# A nanobody against the aromatic face of a CBM2 domain

A tryptophan, presenting its broad indole ring from a beta strand, is the landmark of this site. The target is a CBM2 domain-containing protein from Actinomycetes, and the binder is a 122-residue nanobody.

Target sequence: MQPTTPAGACTATLRTTGTWPGGFQAEVTVTAGSAGLSGWTVGWSSSSFTVSQLWSGEVSSSGSGVTVRNAAWNGTLPAGGSTTFGFIGTGTPATPTLSCA

Starting binder: QVQLQESGGGLVQPGGSLRLSCAASGFTDPVYLESWVRQAPGEGREWVSYILASAGITYYARSVKGRFTIARDNVKNTLYLLMDSLKSDDTAVYYCARISFSRGSSDSYTHWGQGTQVTVSS

The predicted pose of the binder on its target:
């Protein structure tokens, strides 16, 4: 059985971990590809929510675009290793397509 | 060892006012959402209002907007709900609740107080 080869250096997946009116909490898992990571950046676009607070990463936003880069302590991962960051979103929960590099 | 203690409930006439208080102790997380949630007899829980002070965000349910005000006192570590223009539909047990978010981890959990009864009747 051939495992799926990652399109980039890593993959990122988002799950909603809690909701309340007008807001939600999300967790993003970053998984290193076969070469491991010495830093990572996750990106997405969304018109349904904005990031209100984020931890375990460094966020920047422009328009509907969001970029999160690794914190000082979680950017290095071995091959197949993973880490997470979390955030509070304002708006409607969604699972946009995430880029990871 | 964390605690949330509500107070300030009682019996009030329609059109009246109350201030609910929620004293918090033992919490160490730097990011948290503080809220008031109410439950009327035979009903589910309804989010009334919340504040995420670190992000400058407040929320009010449509049914209370313009009548209720959420506020906090950082020195006393106390959350308030100022309730004006009370109506019979506001009769409920009011709970203080805090969602704590740990930095360096994505884990979160909700802590609840014991509740304080608000009864609006003529």
């Amino acid at each position: 059985m051939q495992p799926t080869t990652p399109a980039g250096a890593c993959t990122a997946t988002l799950r909603t971990t809690g909701t309340w009116p007008g807001g939600f909490q999300a967790e993003v898992t970053v998984t290193a590809g076969s070469a491991g990571l010495s830093g990572w950046t996750v990106g997405w676009s969304s018109s349904s929510f904005t990031v209100s607070q984020l931890w375990s990463g460094e966020v920047s936003s422009s328009g509907s675009g969001v970029t999160v880069r690794n914190a000082a302590w979680n950017g290095t991962l071995p091959a197949g290793g993973s880490t997470t960051f979390g955030f509070i979103g304002t708006g409607t929960p969604a699972t946009p397509t995430l880029s990871c590099a | 060892q964390v605690q949330l203690q509500e107070s300030g409930g009682g019996l009030v006439q329609p059109g009246g006012s109350l201030r609910l208080s929620c004293a918090a102790s033992g919490f160490t997380d730097p990011v948290y959402l503080e809220s008031w949630v109410r439950q009327a007899p035979g009903e589910g829980r309804e989010w009334v209002s919340y504040i995420l002070a670190s992000a400058g965000i407040t929320y009010y349910a449509r049914s209370v907007k313009g009548r209720f005000t959420i506020a906090r006192d950082n020195v006393k570590n106390t959350l308030y709900l100022l309730m004006d223009s009370l109506k019979s539909d506001d009769t409920a047990v009011y709970y203080c609740a805090r969602i704590s978010f740990s930095r360096g981890s994505s884990d979160s959990y909700t802590h609840w107080g014991q509740g304080t009864q608000v009864t609006v009747s003529s």

Structures and binding outcomes alike are computed here, not measured. Numbering runs sequentially along each chain and follows no antibody scheme. Every change is to the binder, and each variant is built on the running best, initially a design that has no reliable placement on the target.

## The loops facing the target's strands

Versus the running best, the Phe101His variant is predicted to be the weaker binder. This CDR3 ring becomes smaller and more polar, but neither design can be placed reliably, so contacts cannot explain the decline.

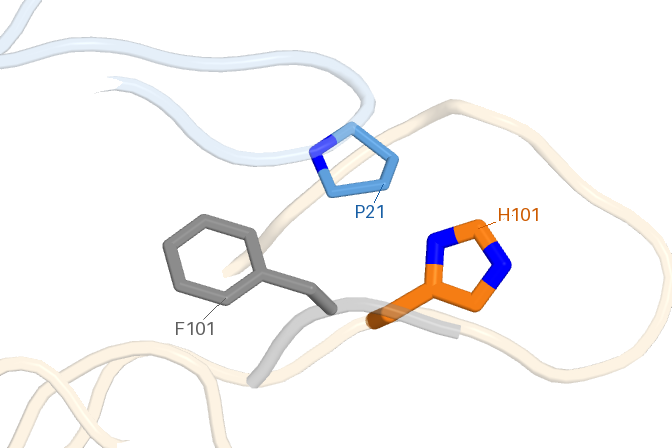
Phe101His near target Pro21, with the old binder laid onto the new pose (old side chain gray, new orange, target blue). Each close-up shows one of several predicted models, with close polar atoms joined by dashes; only those that persist from model to model count as bonds in the text.

With Val31Ile, the modelled hold on the target tightens, and the change is kept. A defined pose emerges, in which this CDR1 residue rests against target Gln53 and Trp55, the landmark tryptophan. The extra carbon plausibly helps it cover the indole.

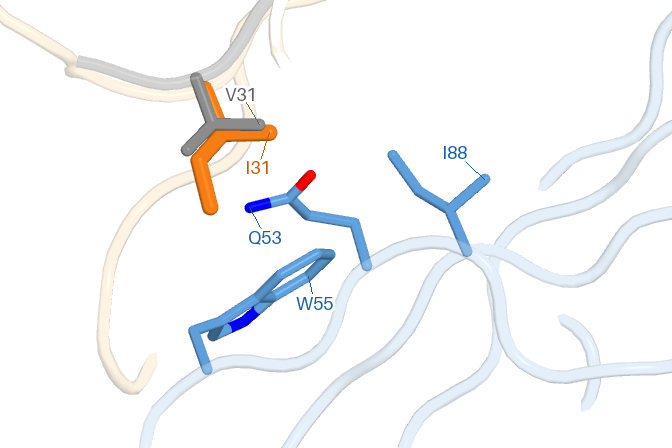
Val31Ile beside target Gln53, Trp55 and Ile88.

The next change is Leu52Ile, and the predicted outcome is an improvement, which carries forward. Both isomers contact target Ile88 from CDR2, so the gain may come from shape: branching nearer the backbone could suit this hydrophobic patch.

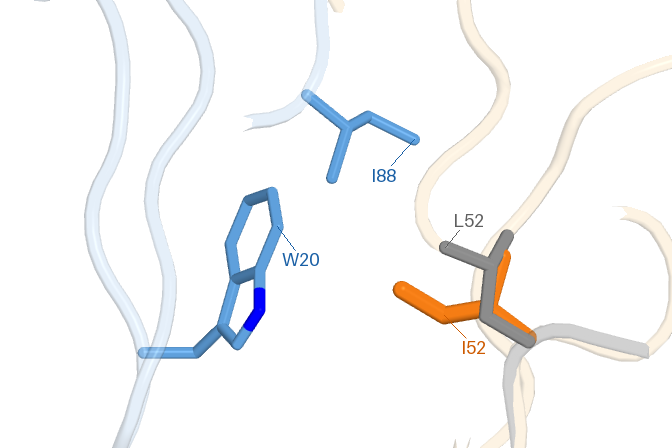
Leu52Ile with target Trp20 and Ile88.

Pro30Asp + Gly104Tyr + Ser106Gly improves computed engagement and becomes the running best. In CDR3, Gly104 only grazes target Ser56 and Thr84, whereas tyrosine lies against target Trp73. Position 106 stays peripheral, and position 30 makes no lasting contact in either form. The aromatic pairing is an attractive explanation, but no single change can be credited.

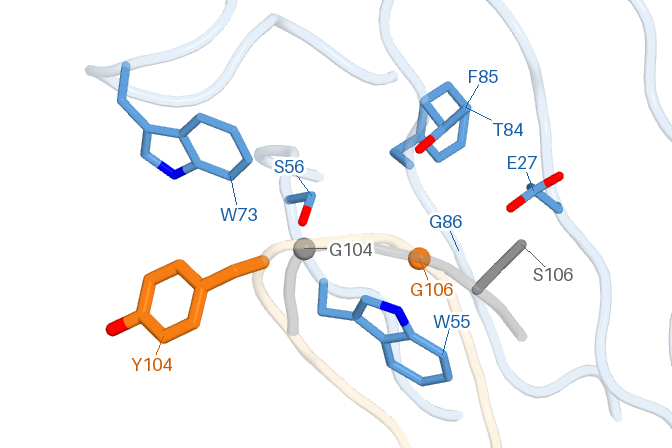
Ser106Gly and Gly104Tyr among target Glu27, Trp55, Ser56, Trp73 and Thr84.

## Around target Trp55 and Gln53

With Phe101Tyr + Tyr104Ile + Ser105Asn in place, predicted engagement is far worse than for the running best. No dependable pose remains. Binder Phe101 normally nestles among target Trp20, Gln25, Trp55 and Ile88, where a hydroxyl may be costly to bury. Removing the ring at 104 or enlarging the peripheral Ser105 could also contribute.

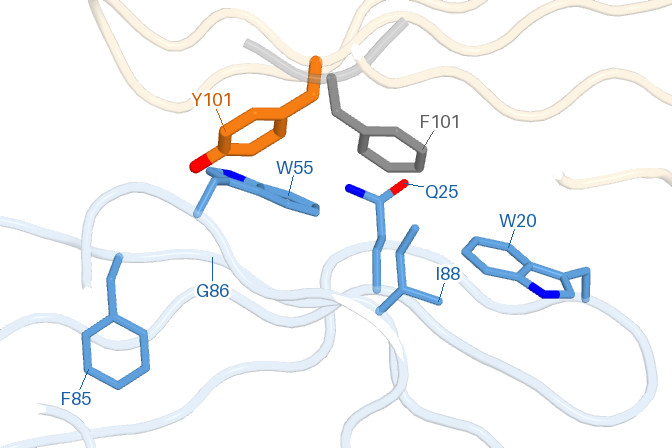
Phe101Tyr laid onto the earlier design's pose, among target Trp20, Gln25, Trp55 and Ile88.

The Phe101Ile variant is expected to bind about as well as the running best, and it is not adopted. Isoleucine keeps target Gln25, Trp55 and Ile88 but misses Trp20. Elsewhere, binder Ser102 loses its backbone hydrogen bond to target Trp55, and binder Tyr104 leaves target Trp73. Perhaps in compensation, binder Ala55 meets target Gln53, and binder Asp107 escapes the like charge of target Glu27.

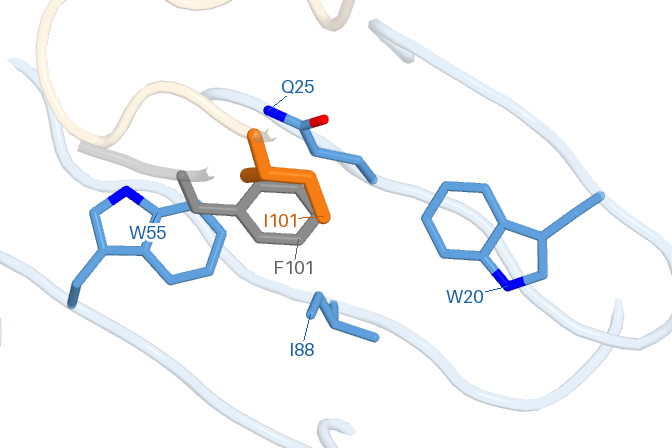
Phe101Ile among target Trp20, Gln25, Trp55 and Ile88.

With Ala55Ser, the modelled hold loosens sharply. This CDR2 alanine only brushes target Ser52 and Gln53, yet adding a hydroxyl leaves the binder without a trustworthy placement. Such light contacts do not explain so large a loss.

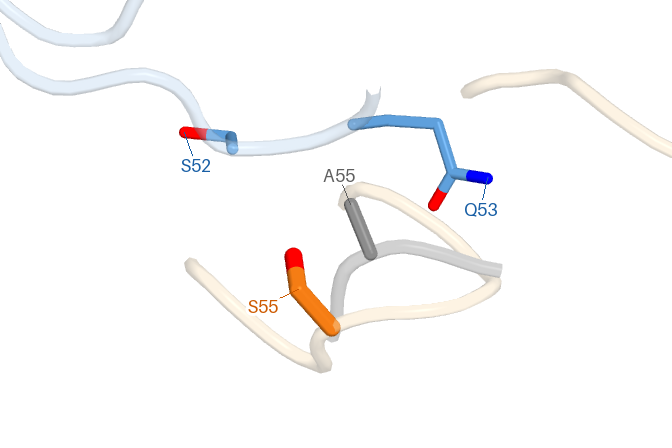
Ala55Ser beside target Ser52 and Gln53.

For Ile31Val + Ser102Gly + Tyr104Gly, the predicted outcome is a decline. Valine still reaches target Gln53 and Trp55, but position 104 loses target Trp73, and the backbone hydrogen bonds from binder 102 and 103 to target Trp55 and Ser56 disappear. The glycines may make CDR3 too flexible to hold those bonds.

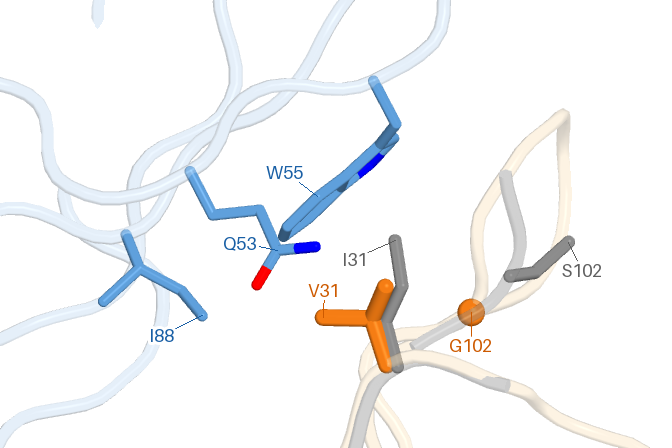
Ile31Val and Ser102Gly with target Gln53, Trp55 and Ile88.

Ala53Pro + Phe101Ile + Tyr109Glu improves computed engagement, and all three changes carry forward. Ile101 again contacts target Gln25, Trp55 and Ile88, and binder Ala55 settles against target Gln53. CDR3 gives up target Trp73 and its backbone hydrogen bonds to target Trp55 and Ser56. Since Phe101Ile alone makes little difference, the gain seems to need at least one of its companions. Neither has a steady target contact, so an indirect effect, such as proline stiffening CDR2, is possible.

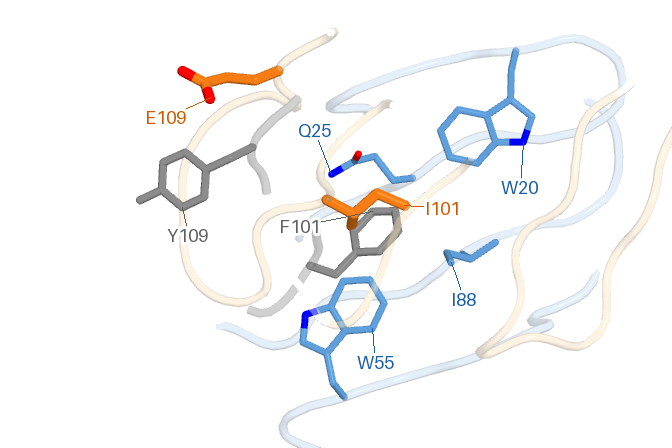
Phe101Ile and Tyr109Glu with target Trp20, Gln25, Trp55 and Ile88.

With Ser108Leu in place, the target is predicted to be engaged far worse. The CDR3 serine skims target Thr17 and Gln25, while leucine lies against target Trp55. Reaching that ring may disturb the arrangement already around it, so a new hydrophobic contact need not be a gain.

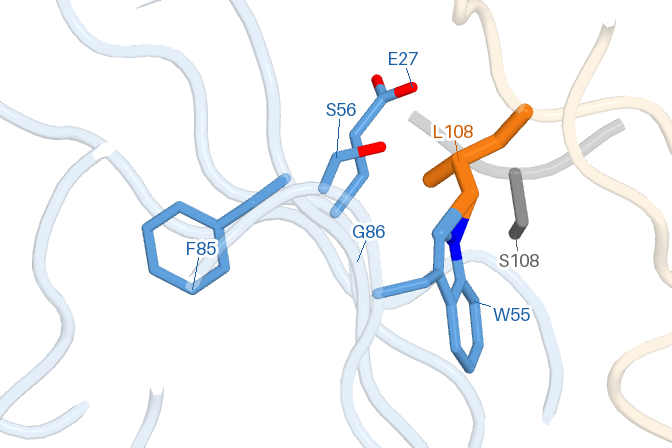
Ser108Leu near target Glu27, Trp55 and Ser56, with the old binder laid onto the new pose.

## From target Trp20 across to the charged edge

Versus the running best, the Tyr50Gln variant is predicted to be a much weaker binder. This CDR2 tyrosine lies against target Trp20 and Pro21, hydrogen bonding to the former and to the backbone of the latter. With glutamine, no reliable pose is found. An amide can form hydrogen bonds, but presumably cannot replace the ring's surface and reach.

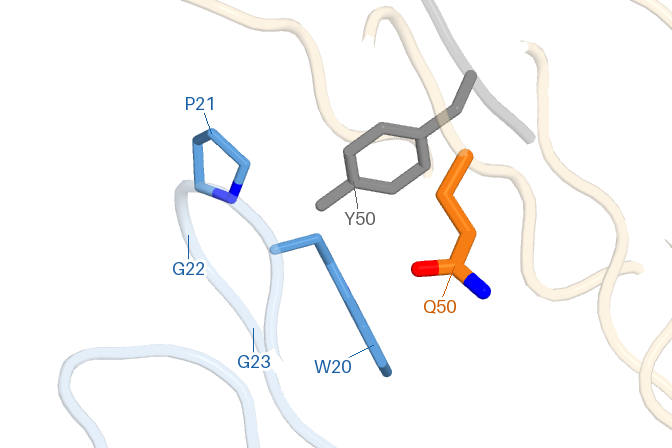
Tyr50Gln beside target Trp20, Pro21, Gly22 and Gly23.

With Ile31Leu, the modelled hold loosens greatly. Both side chains contact target Trp55, so the partners alone offer no explanation. As their sizes match, the position of the branch probably matters.

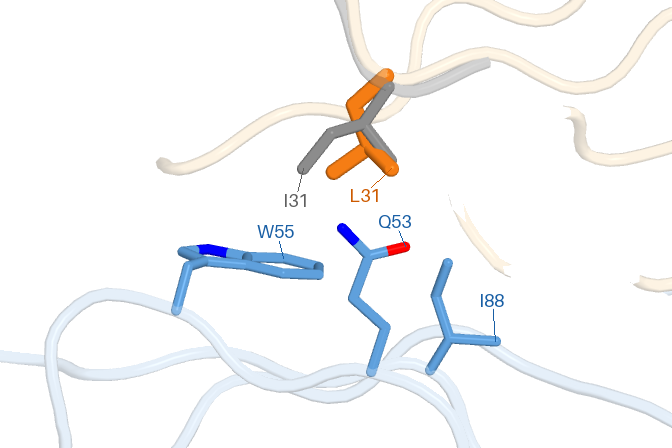
Ile31Leu beside target Gln53, Trp55 and Ile88.

The next variant is Ile57Phe + Arg103Leu + Gly106Leu, and the predicted outcome is a steep decline. Phe57 turns a glancing CDR2 contact with target Thr90 into packing, and Leu103 keeps arginine's contact with target Trp55, but binder Ala55 loses target Gln53. Leu106 presses on target Glu27, which glycine merely skirts. Covering a carboxylate with hydrocarbon while removing a positive charge may be costly, though the effects cannot be separated.

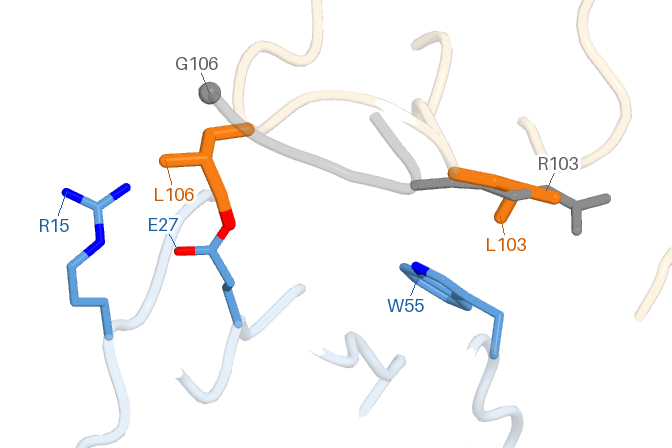
Gly106Leu and Arg103Leu with target Arg15, Glu27 and Trp55.

Ile101Ser + Ser105Thr + Gly106Asp greatly reduces computed engagement. Ser101 and Thr105 make no lasting contact, and the pose shifts. Asp106 now meets target Trp73, with a backbone hydrogen bond to target Ser56. Binder Tyr32 replaces Ile31 on target Trp55, while binder Tyr50 and Ile52 lose their packing on target Pro21 and Trp20, respectively. Binder Asp107 also approaches the like-charged target Glu27. Loss of the hydrophobic anchor at 101 is one plausible trigger.

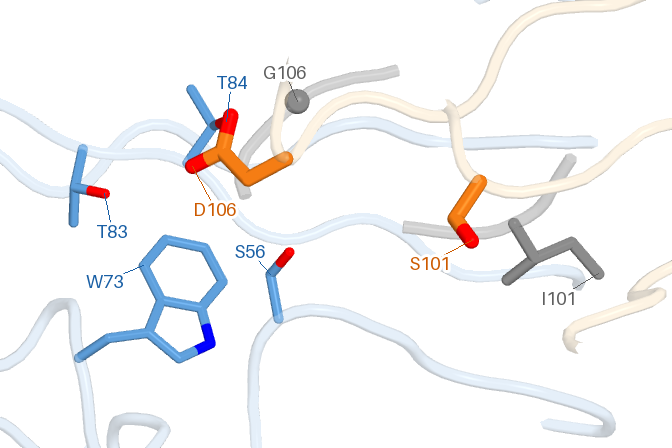
Gly106Asp and Ile101Ser with target Ser56, Trp73, Thr83 and Thr84, the old binder laid onto the new pose.

## CDR1 and CDR2 against the tryptophans

With Ile31Val in place, predicted engagement is worse than for the running best. Valine still touches target Trp55 but presumably covers it less fully. This agrees with the earlier, opposite change, now in a different sequence background.

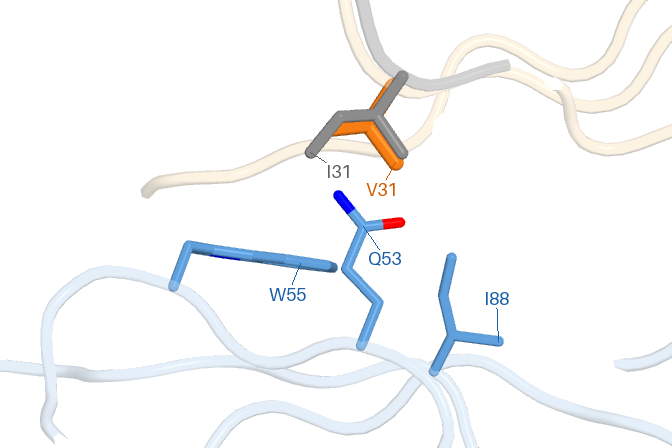
Ile31Val beside target Gln53, Trp55 and Ile88.

The Ile31Trp + Ala55Ser + Tyr104Ser variant is expected to bind far more weakly. Trp31 trades target Trp55 for Ile88 and Gln53, hydrogen bonding to the latter, while neither new serine holds a contact. Binder Tyr50 loses its hydrogen bond to target Trp20, and binder Ile52 leaves target Trp20 and Ile88. The bulky indole may pry CDR2 away, although Ala55Ser is damaging by itself in an earlier background.

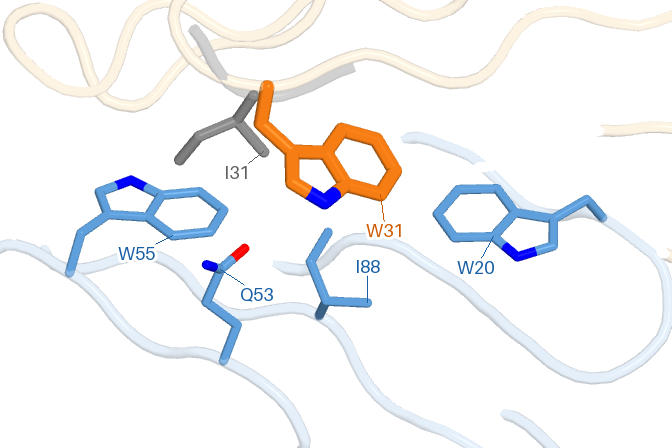
Ile31Trp among target Trp20, Gln53, Trp55 and Ile88.

With Tyr50Leu + Tyr104Ala + Asp107Gly, the modelled hold loosens drastically, and the pose becomes uncertain. Leucine lacks the ring and hydroxyl that Tyr50 offers target Trp20 and Pro21, and glycine cannot keep Asp107's salt bridge with target Arg15. Either loss seems likelier to matter than that of binder Tyr104, which by now only grazes target Glu27.

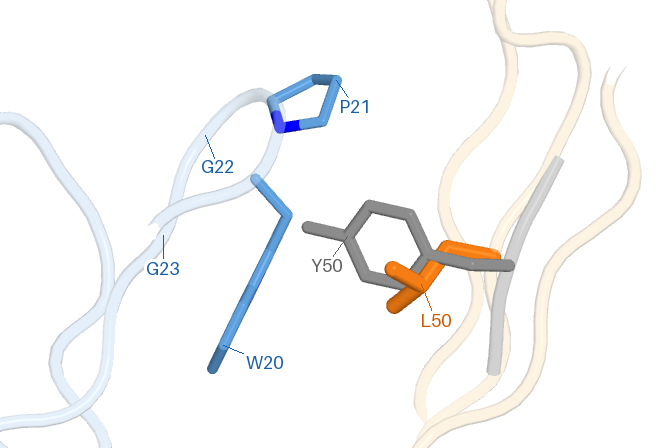
Tyr50Leu laid onto the earlier design's pose, beside target Trp20, Pro21, Gly22 and Gly23.

## The whole interface

The overall best design carries Pro30Asp + Val31Ile + Leu52Ile + Ala53Pro + Phe101Ile + Gly104Tyr + Ser106Gly + Tyr109Glu. It is predicted to bind far better than the start, with moderate confidence in its modelled interface.

Final binder: QVQLQESGGGLVQPGGSLRLSCAASGFTDDIYLESWVRQAPGEGREWVSYIIPSAGITYYARSVKGRFTIARDNVKNTLYLLMDSLKSDDTAVYYCARISISRYSGDSETHWGQGTQVTVSS

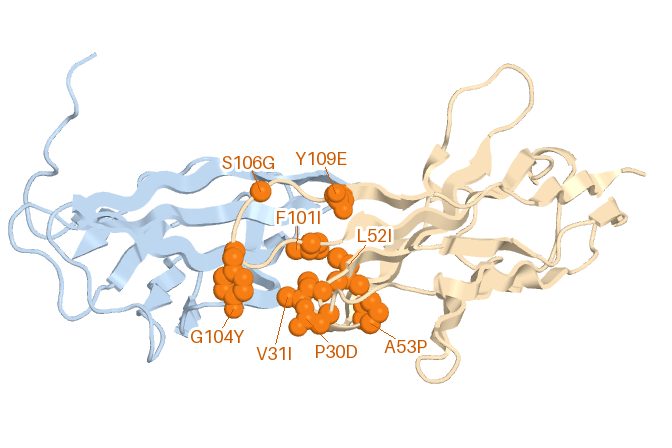
The final complex, with the target pale blue, the binder pale orange and side chains that differ from the start as orange spheres.

The predictions favor closely fitted hydrophobic side chains over target Trp55 and Ile88. Binder position 31 prefers isoleucine to valine or leucine, 52 prefers isoleucine to leucine, and 101 accepts isoleucine or phenylalanine. Binder Arg103 adds cover on target Trp55.

At target Trp20 and Pro21, they favor tyrosine at binder position 50, which supplies both packing and hydrogen bonds, supported by binder Leu33, Tyr59 and framework Trp47. Around the edges, binder Ser54 hydrogen bonds to target Gln53, binder Ala55 rests against the same residue, and binder Asp107 pairs with target Arg15.

The predictions argue against glutamine at binder position 50, serine at 55, histidine at 101 and leucine at 108. Less certainly, since they appear only in combinations, it seems wise to avoid tryptophan at 31, leucine at 50, tyrosine or serine at 101, and leucine or aspartate at 106.